User: I have a nanobody designed against a bacterial DUF2283 domain-containing protein.

Target: MQITYDREVDALYIRFLKATVTTREVAEGIAVDYAADGRVAGIEILDANKRLKDLEVLRHVVFEETGPDTSTPT

Starting binder: QVQLVESGGGSVQAGGSLRLSCAASGNTDSIKAMGWFRQGPGKEREGVASINRGDGIAYYTDSVKGRFTISQDNAKNTIYLQMNSLKPEDTAMYFCAGGRSGYFSLTRTTGINYWGRGTQVTVSS

Predicted structure:
Amino acid sequence: MQITYDREVDALYIRFLKATVTTREVAEGIAVDYAADGRVAGIEILDANKRLKDLEVLRHVVFEETGPDTSTPT
Amino acid sequence: QVQLVESGGGSVQAGGSLRLSCAASGNTDSIKAMGWFRQGPGKEREGVASINRGDGIAYYTDSVKGRFTISQDNAKNTIYLQMNSLKPEDTAMYFCAGGRSGYFSLTRTTGINYWGRGTQVTVSS
């Protein structure tokens, strides 16, 4: 998985696999890139400062695997 | 200092094919991605296809998936758009676009630094 932030254009891109893709906008400024078999190949977030509010979250990434029933209420 | 020139536009009946070309000149080393946008009558400009010049990954909008193919010839600083199974709704001015970043958006115009003047494609029923 590759996360790229372009400071000049304020765009965030998350790539899960390198493939030819079909890009679909799923919400204002957010697009999903699909591979030919329908798998998600990437996610595009435009105007990332506006949409994420705090880009400092990109400096610390935590991957956690949780069970089928989370014990953390919200 | 970068110039993008489109060619290959014209009129064709529905179901037909056309191939567009876009040649880049000037400081072409600054261009990391190239692609095609289009603007139909009374519509906003929309993305069609793009290609990253370094890794060759191509991006398409859903409306042209399976019908259009973008390709590149880096020795000629040229991209192509092969348009098959053309429909009347494909009628538009087609613009070549170039970006200094290896990424630019097909759903918006974000990341596009250079535009061509456009070439007209007309598909009649």
């Amino acid at each position: 998985m590759q996360i790229t932030y372009d400071r000049e254009v304020d765009a965030l891109y998350i790539r899960f696999l390198k493939a030819t893709v079909t890009t679909r906008e799923v919400a204002e400024g957010i697009a999903v890139d699909y591979a030919a078999d329908g798998r998600v190949a990437g996610i595009e977030i435009l105007d990332a400062n506006k949409r994420l509010k705090d880009l400092e979250v990109l400096r610390h990434v935590v991957f956690e695997e949780t069970g089928p029933d989370t014990s953390t209420p919200t | 200092q970068v110039q993008l020139v489109e060619s290959g536009g014209g009129s064709v009946q529905a179901g037909g094919s056309l191939r567009l070309s876009c040649a880049a000149s000037g400081n072409t080393d600054s261009i990391k991605a190239m692609g095609w946008f289009r603007q139909g009558p009374g519509k906003e400009r929309e993305g069609v296809a793009s290609i990253n010049r370094g890794d060759g990954i191509a991006y398409y909008t859903d409306s042209v998936k399976g019908r259009f193919t973008i390709s590149q010839d880096n020795a000629k600083n040229t991209i192509y758009l092969q348009m098959n199974s053309l429909k009347p709704e494909d009628t538009a001015m087609y613009f070549c676009a170039g970006g200094r970043s290896g990424y630019f958006s097909l759903t918006r115009t974000t990341g596009i630094n250079y535009w061509g003047r456009g070439t007209q494609v007309t598909v009649s029923s």

How does it sit?

Reply: Every structure and binding outcome here is a prediction from modelled complexes, not a measurement. Numbering is sequential along each chain, with no antibody scheme.

Binder Ala58 and Tyr60 pair backbone to backbone with a target strand at Val21 and Thr23, while binder Asp62 forms a salt bridge with target Arg24. The CDR3 loop covers the target's hydrophobic Val9, Ala11 and Leu46 and reaches its acidic Glu25 and Glu44.

User: Would you expect leucine in place of Arg108 and asparagine in place of Gly111 to help this binder engage the target?

Reply: Arg108 pairs with target Glu25 and rests on Leu46, near the like-charged Arg51; Gly111 grazes target Val9. No, these substitutions should hinder engagement greatly, so the starting design remains the incumbent. No reliable pose emerges. Losing the salt bridge may matter, but the two effects cannot be separated.

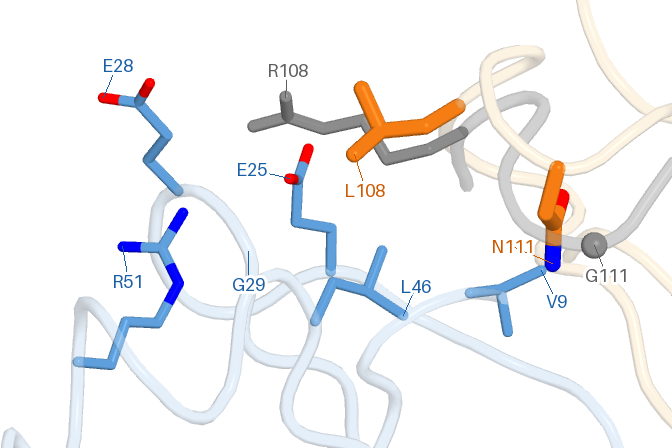
Leucine at 108 and asparagine at 111 are shown with target Val9, Glu25 and Leu46, with old side chains gray, new ones orange and target residues blue. Here and below, any dashes link polar atoms that lie close in one sampled model; the discussion ignores those that don't recur across predictions.

User: I only have budget for improvements. Does glutamine in place of Tyr59, with arginine in place of Ser101 and asparagine in place of Thr110, qualify?

Reply: Tyr59 contacts target Arg15, Val21 and Asp33; Ser101 hydrogen-bonds to target Asp6; Thr110 touches target Val9 and Leu46. The variant doesn't qualify; predicted binding goes down. Its pose is too uncertain to reveal why.

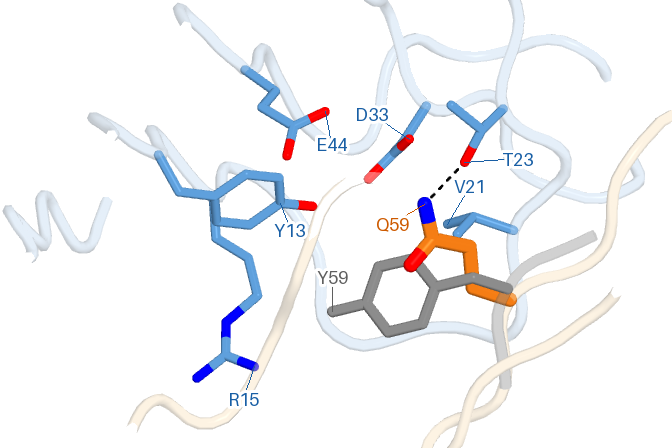
Glutamine at 59 is shown with target Arg15, Val21 and Asp33.

User: Would ordering arginine in place of Ile57 and phenylalanine in place of Ser105 give me a better binder?

Reply: Ile57 lies against target Lys18, and Ser105 against target Leu46. No, a far worse binder is predicted, without a dependable pose. Repulsion between the arginine and target Lys18 is one possible cause.

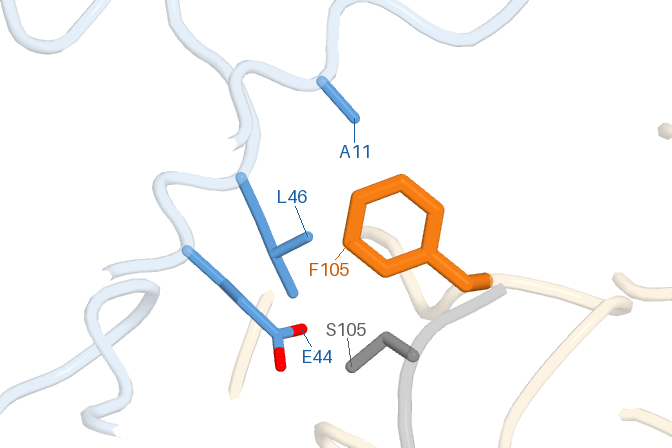
Phenylalanine at 105 is shown with target Ala11, Glu44 and Leu46.

User: Would phenylalanine in place of Tyr59, glycine in place of Thr107 and alanine in place of Thr110 be preferred over the incumbent?

Reply: Tyr59 hydrogen-bonds to target Arg15, Thr107 touches target Glu25, and Thr110 meets target Val9 and Leu46. No, the incumbent is predicted to bind far better. The variant's placement is uncertain, but trimming three contacting side chains plausibly removes too much interface.

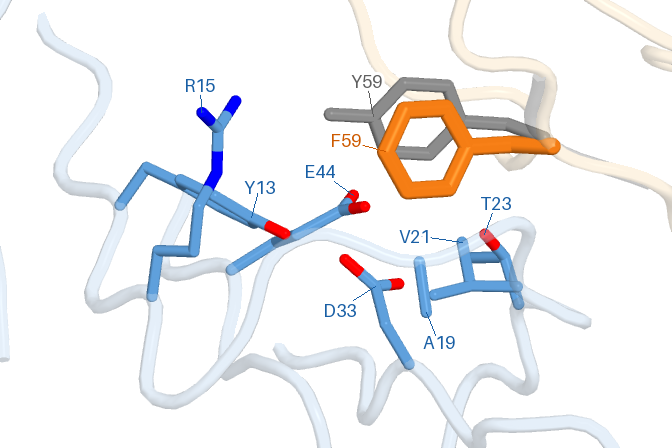
Phenylalanine at 59, laid onto the earlier design's pose, is shown with target Arg15, Val21 and Asp33.

User: How do lysine in place of Tyr103 and isoleucine in place of Thr107 change affinity?

Reply: Tyr103 touches target Ala11, Glu44 and Leu46, hydrogen-bonding to the glutamate; Thr107 meets target Glu25. The pair probably raises affinity, and this variant becomes the incumbent.

Lys103 lies against target Tyr13 and forms salt bridges with Asp33 and Glu44. Ile107 reaches target Glu25, Gly29, Ala31 and Leu46. Binder Ser105 gains hydrogen bonds, while Thr110 leaves target Leu46. Charge pairing and broader hydrophobic packing could both contribute.

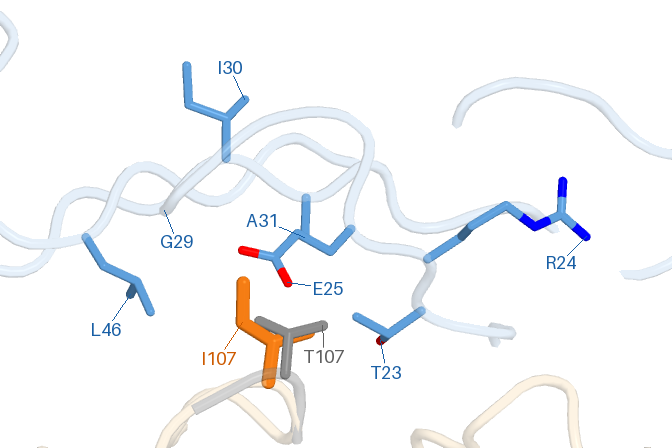
Isoleucine at 107 is shown with target Glu25, Gly29, Ala31 and Leu46.

User: Predict the consequence of tyrosine in place of Ser105.

Reply: Ser105 hydrogen-bonds to target Tyr13 and Glu44 and touches Leu46. Engagement probably doesn't change, so serine stays this round. The ring covers target Val9, Ala11, Glu44 and Leu46, but lost hydrogen bonds and lost contacts with target Asp33 may offset that packing.

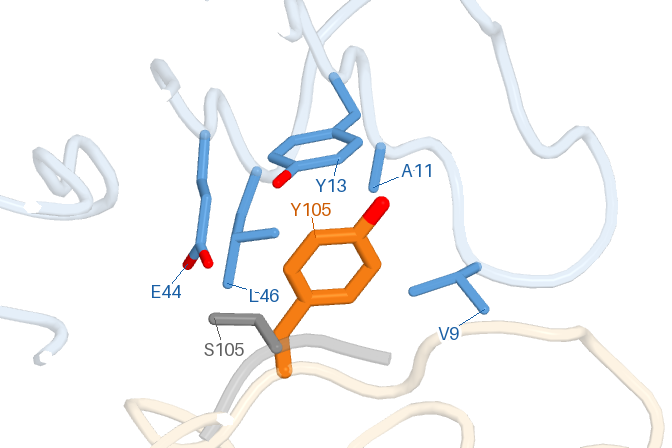
Tyrosine at 105 is shown with target Val9, Ala11, Glu44 and Leu46.

User: Would you expect glycine in place of Ile57 and isoleucine in place of Thr110 to help?

Reply: Ile57 rests on target Arg15 and Lys18; Thr110 now only brushes target Val9. No, they should hinder engagement. Ile110 reaches target Val9 and Leu46, but Gly57 holds no lasting contact, and binder Lys103 loses target Asp33. The losses may outweigh the added packing.

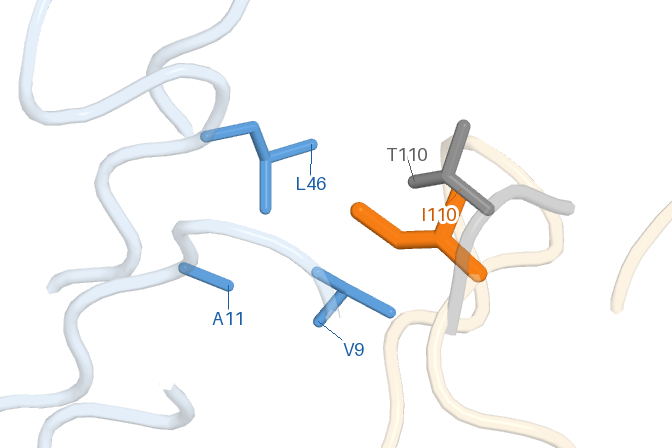
Isoleucine at 110 is shown with target Val9, Ala11 and Leu46.

User: Does histidine in place of Tyr59, with asparagine in place of Arg108, merit my budget?

Reply: Tyr59 touches target Val21 and Asp33; Arg108 holds target Glu25 and Leu46. It doesn't; predicted binding falls. His59 keeps target Val21 and hydrogen-bonds to Thr23, but the short, neutral Asn108 only skims target Leu46. The missing salt bridge is a plausible cause.

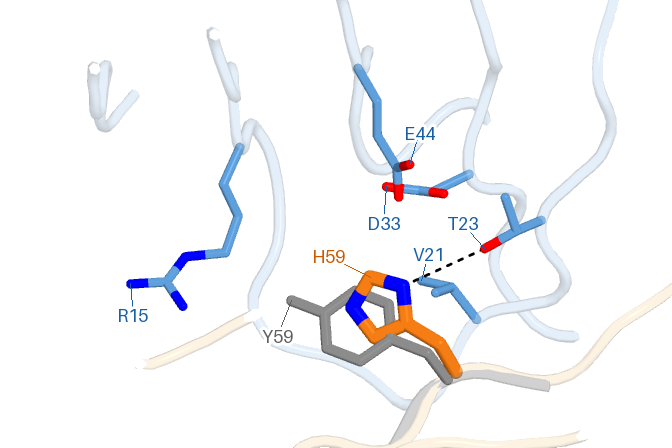
Histidine at 59 is shown with target Val21, Thr23 and Asp33.

User: Would ordering tyrosine in place of Ile107 give me a better binder?

Reply: Ile107 sits among target Glu25, Gly29, Ala31 and Leu46. No, an equivalent binder is predicted, so isoleucine stays. Tyrosine hydrogen-bonds to the target backbone at Thr23 and Glu25 but gives up Gly29 and Leu46, apparently an even trade.

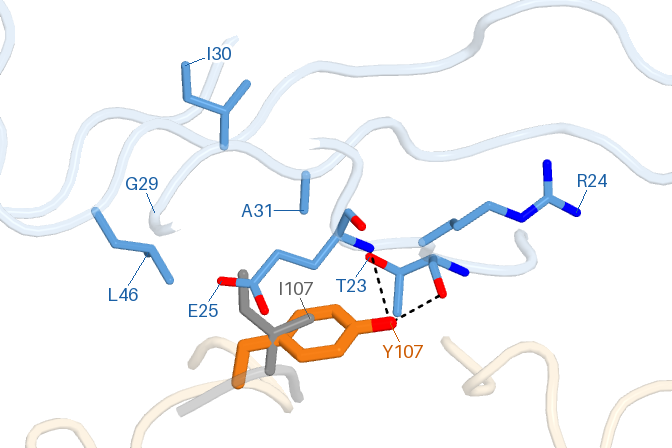
Tyrosine at 107 is shown with target Thr23, Arg24, Glu25 and Ala31.

User: Would glutamine in place of Tyr59, tyrosine in place of Ser105 and methionine in place of Thr110 be preferred over the incumbent?

Reply: Tyr59 meets target Val21 and Asp33; Ser105 contacts target Tyr13, Glu44 and Leu46; Thr110 grazes target Val9. Yes, the variant is predicted to bind better, and all three carry forward.

Gln59 hydrogen-bonds to target Thr23 and Glu44, Tyr105 covers the hydrophobic patch, and Met110 rests on target Val9, although binder Asp55 loses target Arg15. Since Tyr105 alone makes no clear difference, the gain probably needs at least one of its companions.

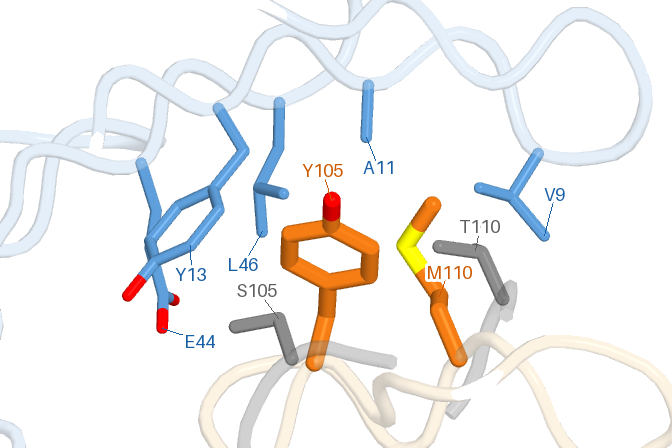
Tyrosine at 105 and methionine at 110 are shown with target Val9, Ala11 and Leu46.

User: How do glutamate in place of Asp55, arginine in place of Gln59 and leucine in place of Arg108 change affinity?

Reply: Asp55 has no stable partner, Gln59 contacts target Val21, Thr23 and Glu44, and Arg108 holds target Glu25 and Leu46. They probably lower it. Glu55 forms salt bridges with target Arg15 and Lys18, and Arg59 with target Asp33 and Glu44. However, binder Lys103 loses those same acids, suggesting competition, and Leu108 cannot pair with target Glu25.

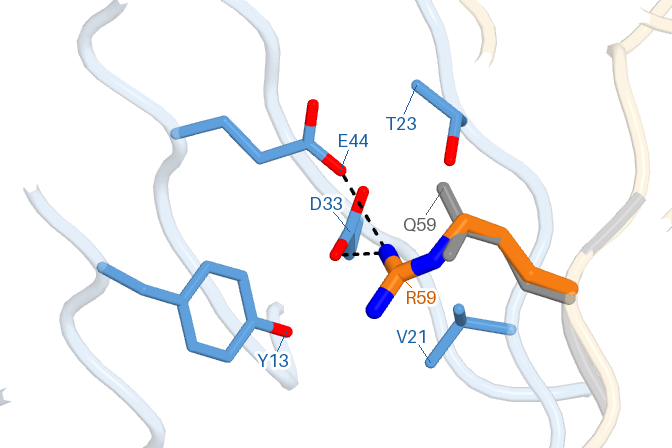
Arginine at 59 is shown with target Asp33 and Glu44.

User: Predict the consequence of valine in place of Gly99.

Reply: Gly99 makes no lasting target contact. Engagement is probably stronger, and valine joins the incumbent. It has no stable partner either, so direct contact doesn't explain the gain. Elsewhere, binder Asp55 pairs with target Lys18, and binder Ala58 and Asp62 gain backbone hydrogen bonds to target Thr20 and Thr23, respectively. Binder Gln59 loses target Glu44, and binder Arg100 loses target Glu8. Valine may restrict the loop and adjust how the binder sits.

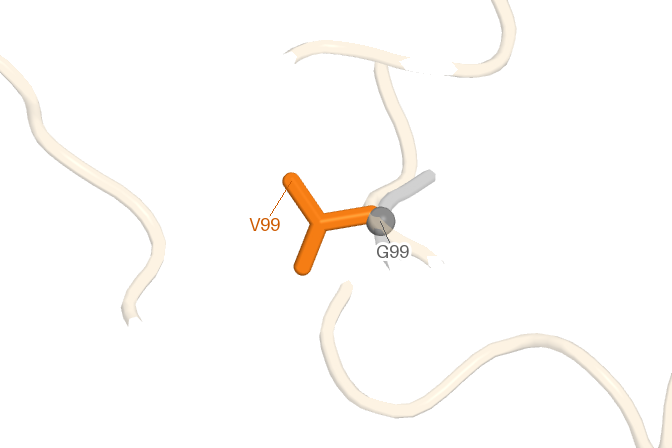
Valine at 99 is shown, with no target residue close enough to draw.

User: Would you expect leucine in place of Ile107 to help?

Reply: Ile107 touches target Glu25, Ala31 and Leu46. No, predicted engagement seems unaffected, so the incumbent stands. Leucine keeps target Glu25 and Leu46, while binder Arg108 switches its salt bridge from target Glu25 to Asp47. Similar hydrophobic bulk seems to serve equally well.

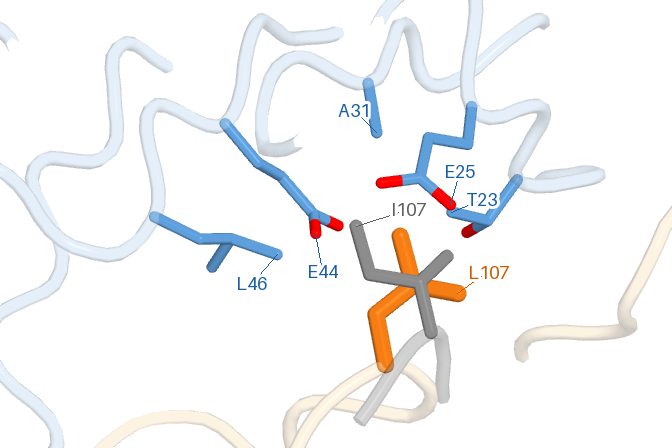
Leucine at 107 is shown with target Glu25, Ala31 and Leu46.

User: Does leucine in place of Lys103, with arginine in place of Ile107 and phenylalanine in place of Arg108, qualify for my budget?

Reply: Lys103 holds target Tyr13 and Glu44; Ile107 and Arg108 both contact target Glu25 and Leu46. It doesn't; predicted binding drops sharply. Arg107 pairs with target Glu25 and Glu44, and Phe108 meets target Val9 and Leu46. But Leu103 finds no partner, and binder Tyr105 and Met110 lose target Leu46. Relocating the positive charge may disturb the loop's fit.

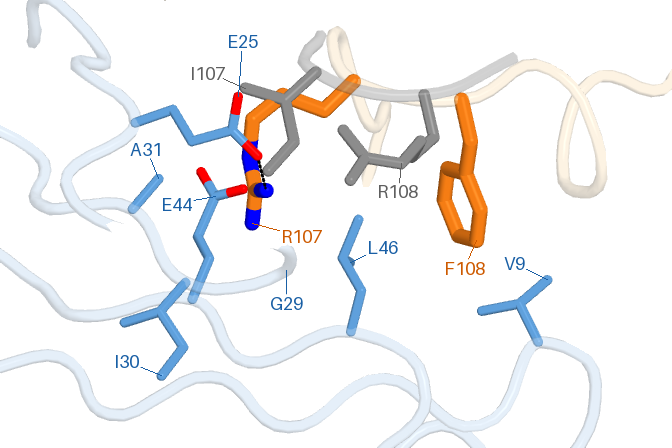
Arginine at 107 and phenylalanine at 108 are shown with target Val9, Glu25, Glu44 and Leu46.

User: Would ordering phenylalanine in place of Lys103, arginine in place of Tyr105 and lysine in place of Met110 give me a better binder?

Reply: Lys103 pairs with target Glu44, Tyr105 covers target Ala11, Glu44 and Leu46, and Met110 touches target Val9 and Leu46. No, a worse binder is expected. Phe103 meets target Tyr13 and Glu44 without a salt bridge, Arg105 keeps only target Ala11, and Lys110 only target Val9. Charges probably suit this hydrophobic patch poorly.

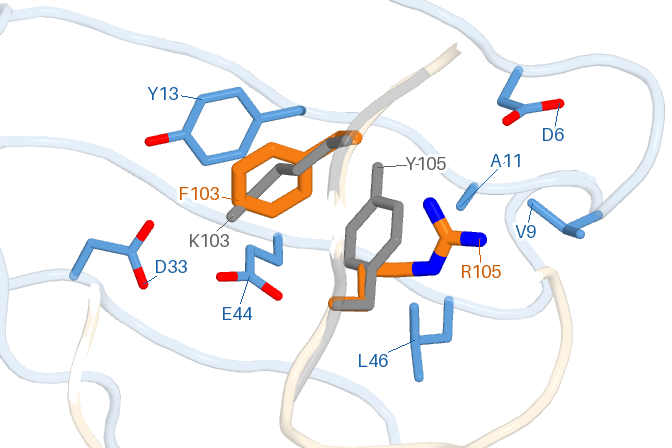
Arginine at 105 and phenylalanine at 103 are shown with target Ala11, Tyr13, Glu44 and Leu46.

User: Would lysine in place of Arg100 be preferred over the incumbent?

Reply: Arg100 now lacks a persistent target contact. No; neither is predicted to bind better, so arginine stays. Lysine keeps the charge and also lacks a partner, which probably explains the tie.

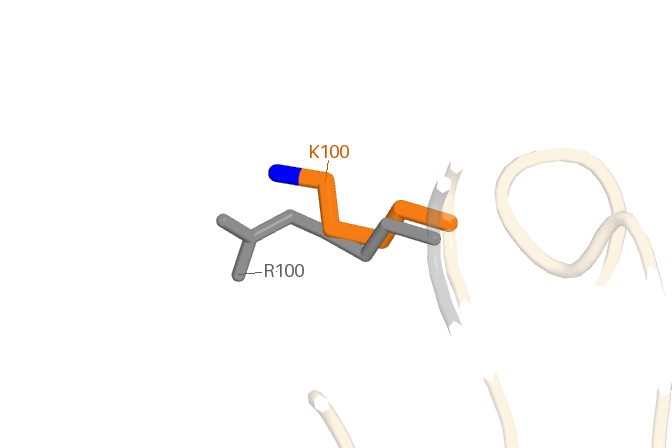
Lysine at 100 is shown, with no target residue near enough to draw.

User: How do methionine in place of Ala58 and glycine in place of Asn113 change affinity?

Reply: Ala58 makes backbone hydrogen bonds with target Thr20 and Val21; Asn113 has no regular target contact. They probably leave it unchanged and are not kept. Met58 retains the bond to target Val21 and trades the other for packing on Thr20, seemingly at little cost. Gly113 remains unengaged.

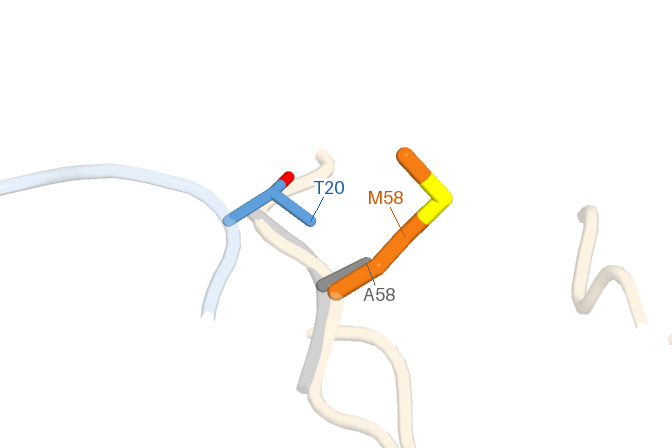
Methionine at 58 is shown with target Thr20.

User: Which design is best overall, and what does this target want?

Reply: The best carries Gln59, Val99, Lys103, Tyr105, Ile107 and Met110. It is predicted to bind far better than the start, with moderate confidence in its interface.

Final binder: QVQLVESGGGSVQAGGSLRLSCAASGNTDSIKAMGWFRQGPGKEREGVASINRGDGIAQYTDSVKGRFTISQDNAKNTIYLQMNSLKPEDTAMYFCAGVRSGKFYLIRTMGINYWGRGTQVTVSS

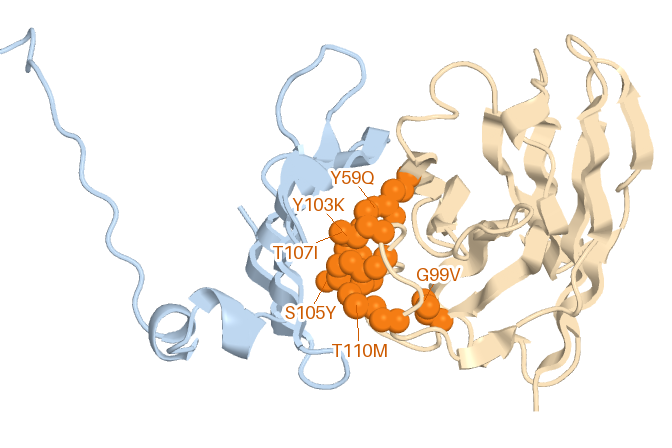
The final complex shows the target in pale blue and the binder in pale orange, with side chains that differ from the start as orange spheres.

The predictions favor backbone pairing from binder positions 58, 60 and 62 to target Thr20 through Thr23, supported by packing from binder Ile57 and a hydrogen bond from binder Gln59. In CDR3, they favor positive side chains at 103 and 108, facing target Glu44 and Glu25, and hydrophobic or aromatic ones at 105, 107 and 110, around target Leu46. Binder Val99, the only substitution to help on its own, probably acts through loop shape.

They disfavor replacing binder Arg108, shrinking positions 57 or 107 to glycine, putting charges at 105 and 110, and competing with binder Lys103 for its acidic partners. Each of these cautions is an inference from rounds that combine several substitutions.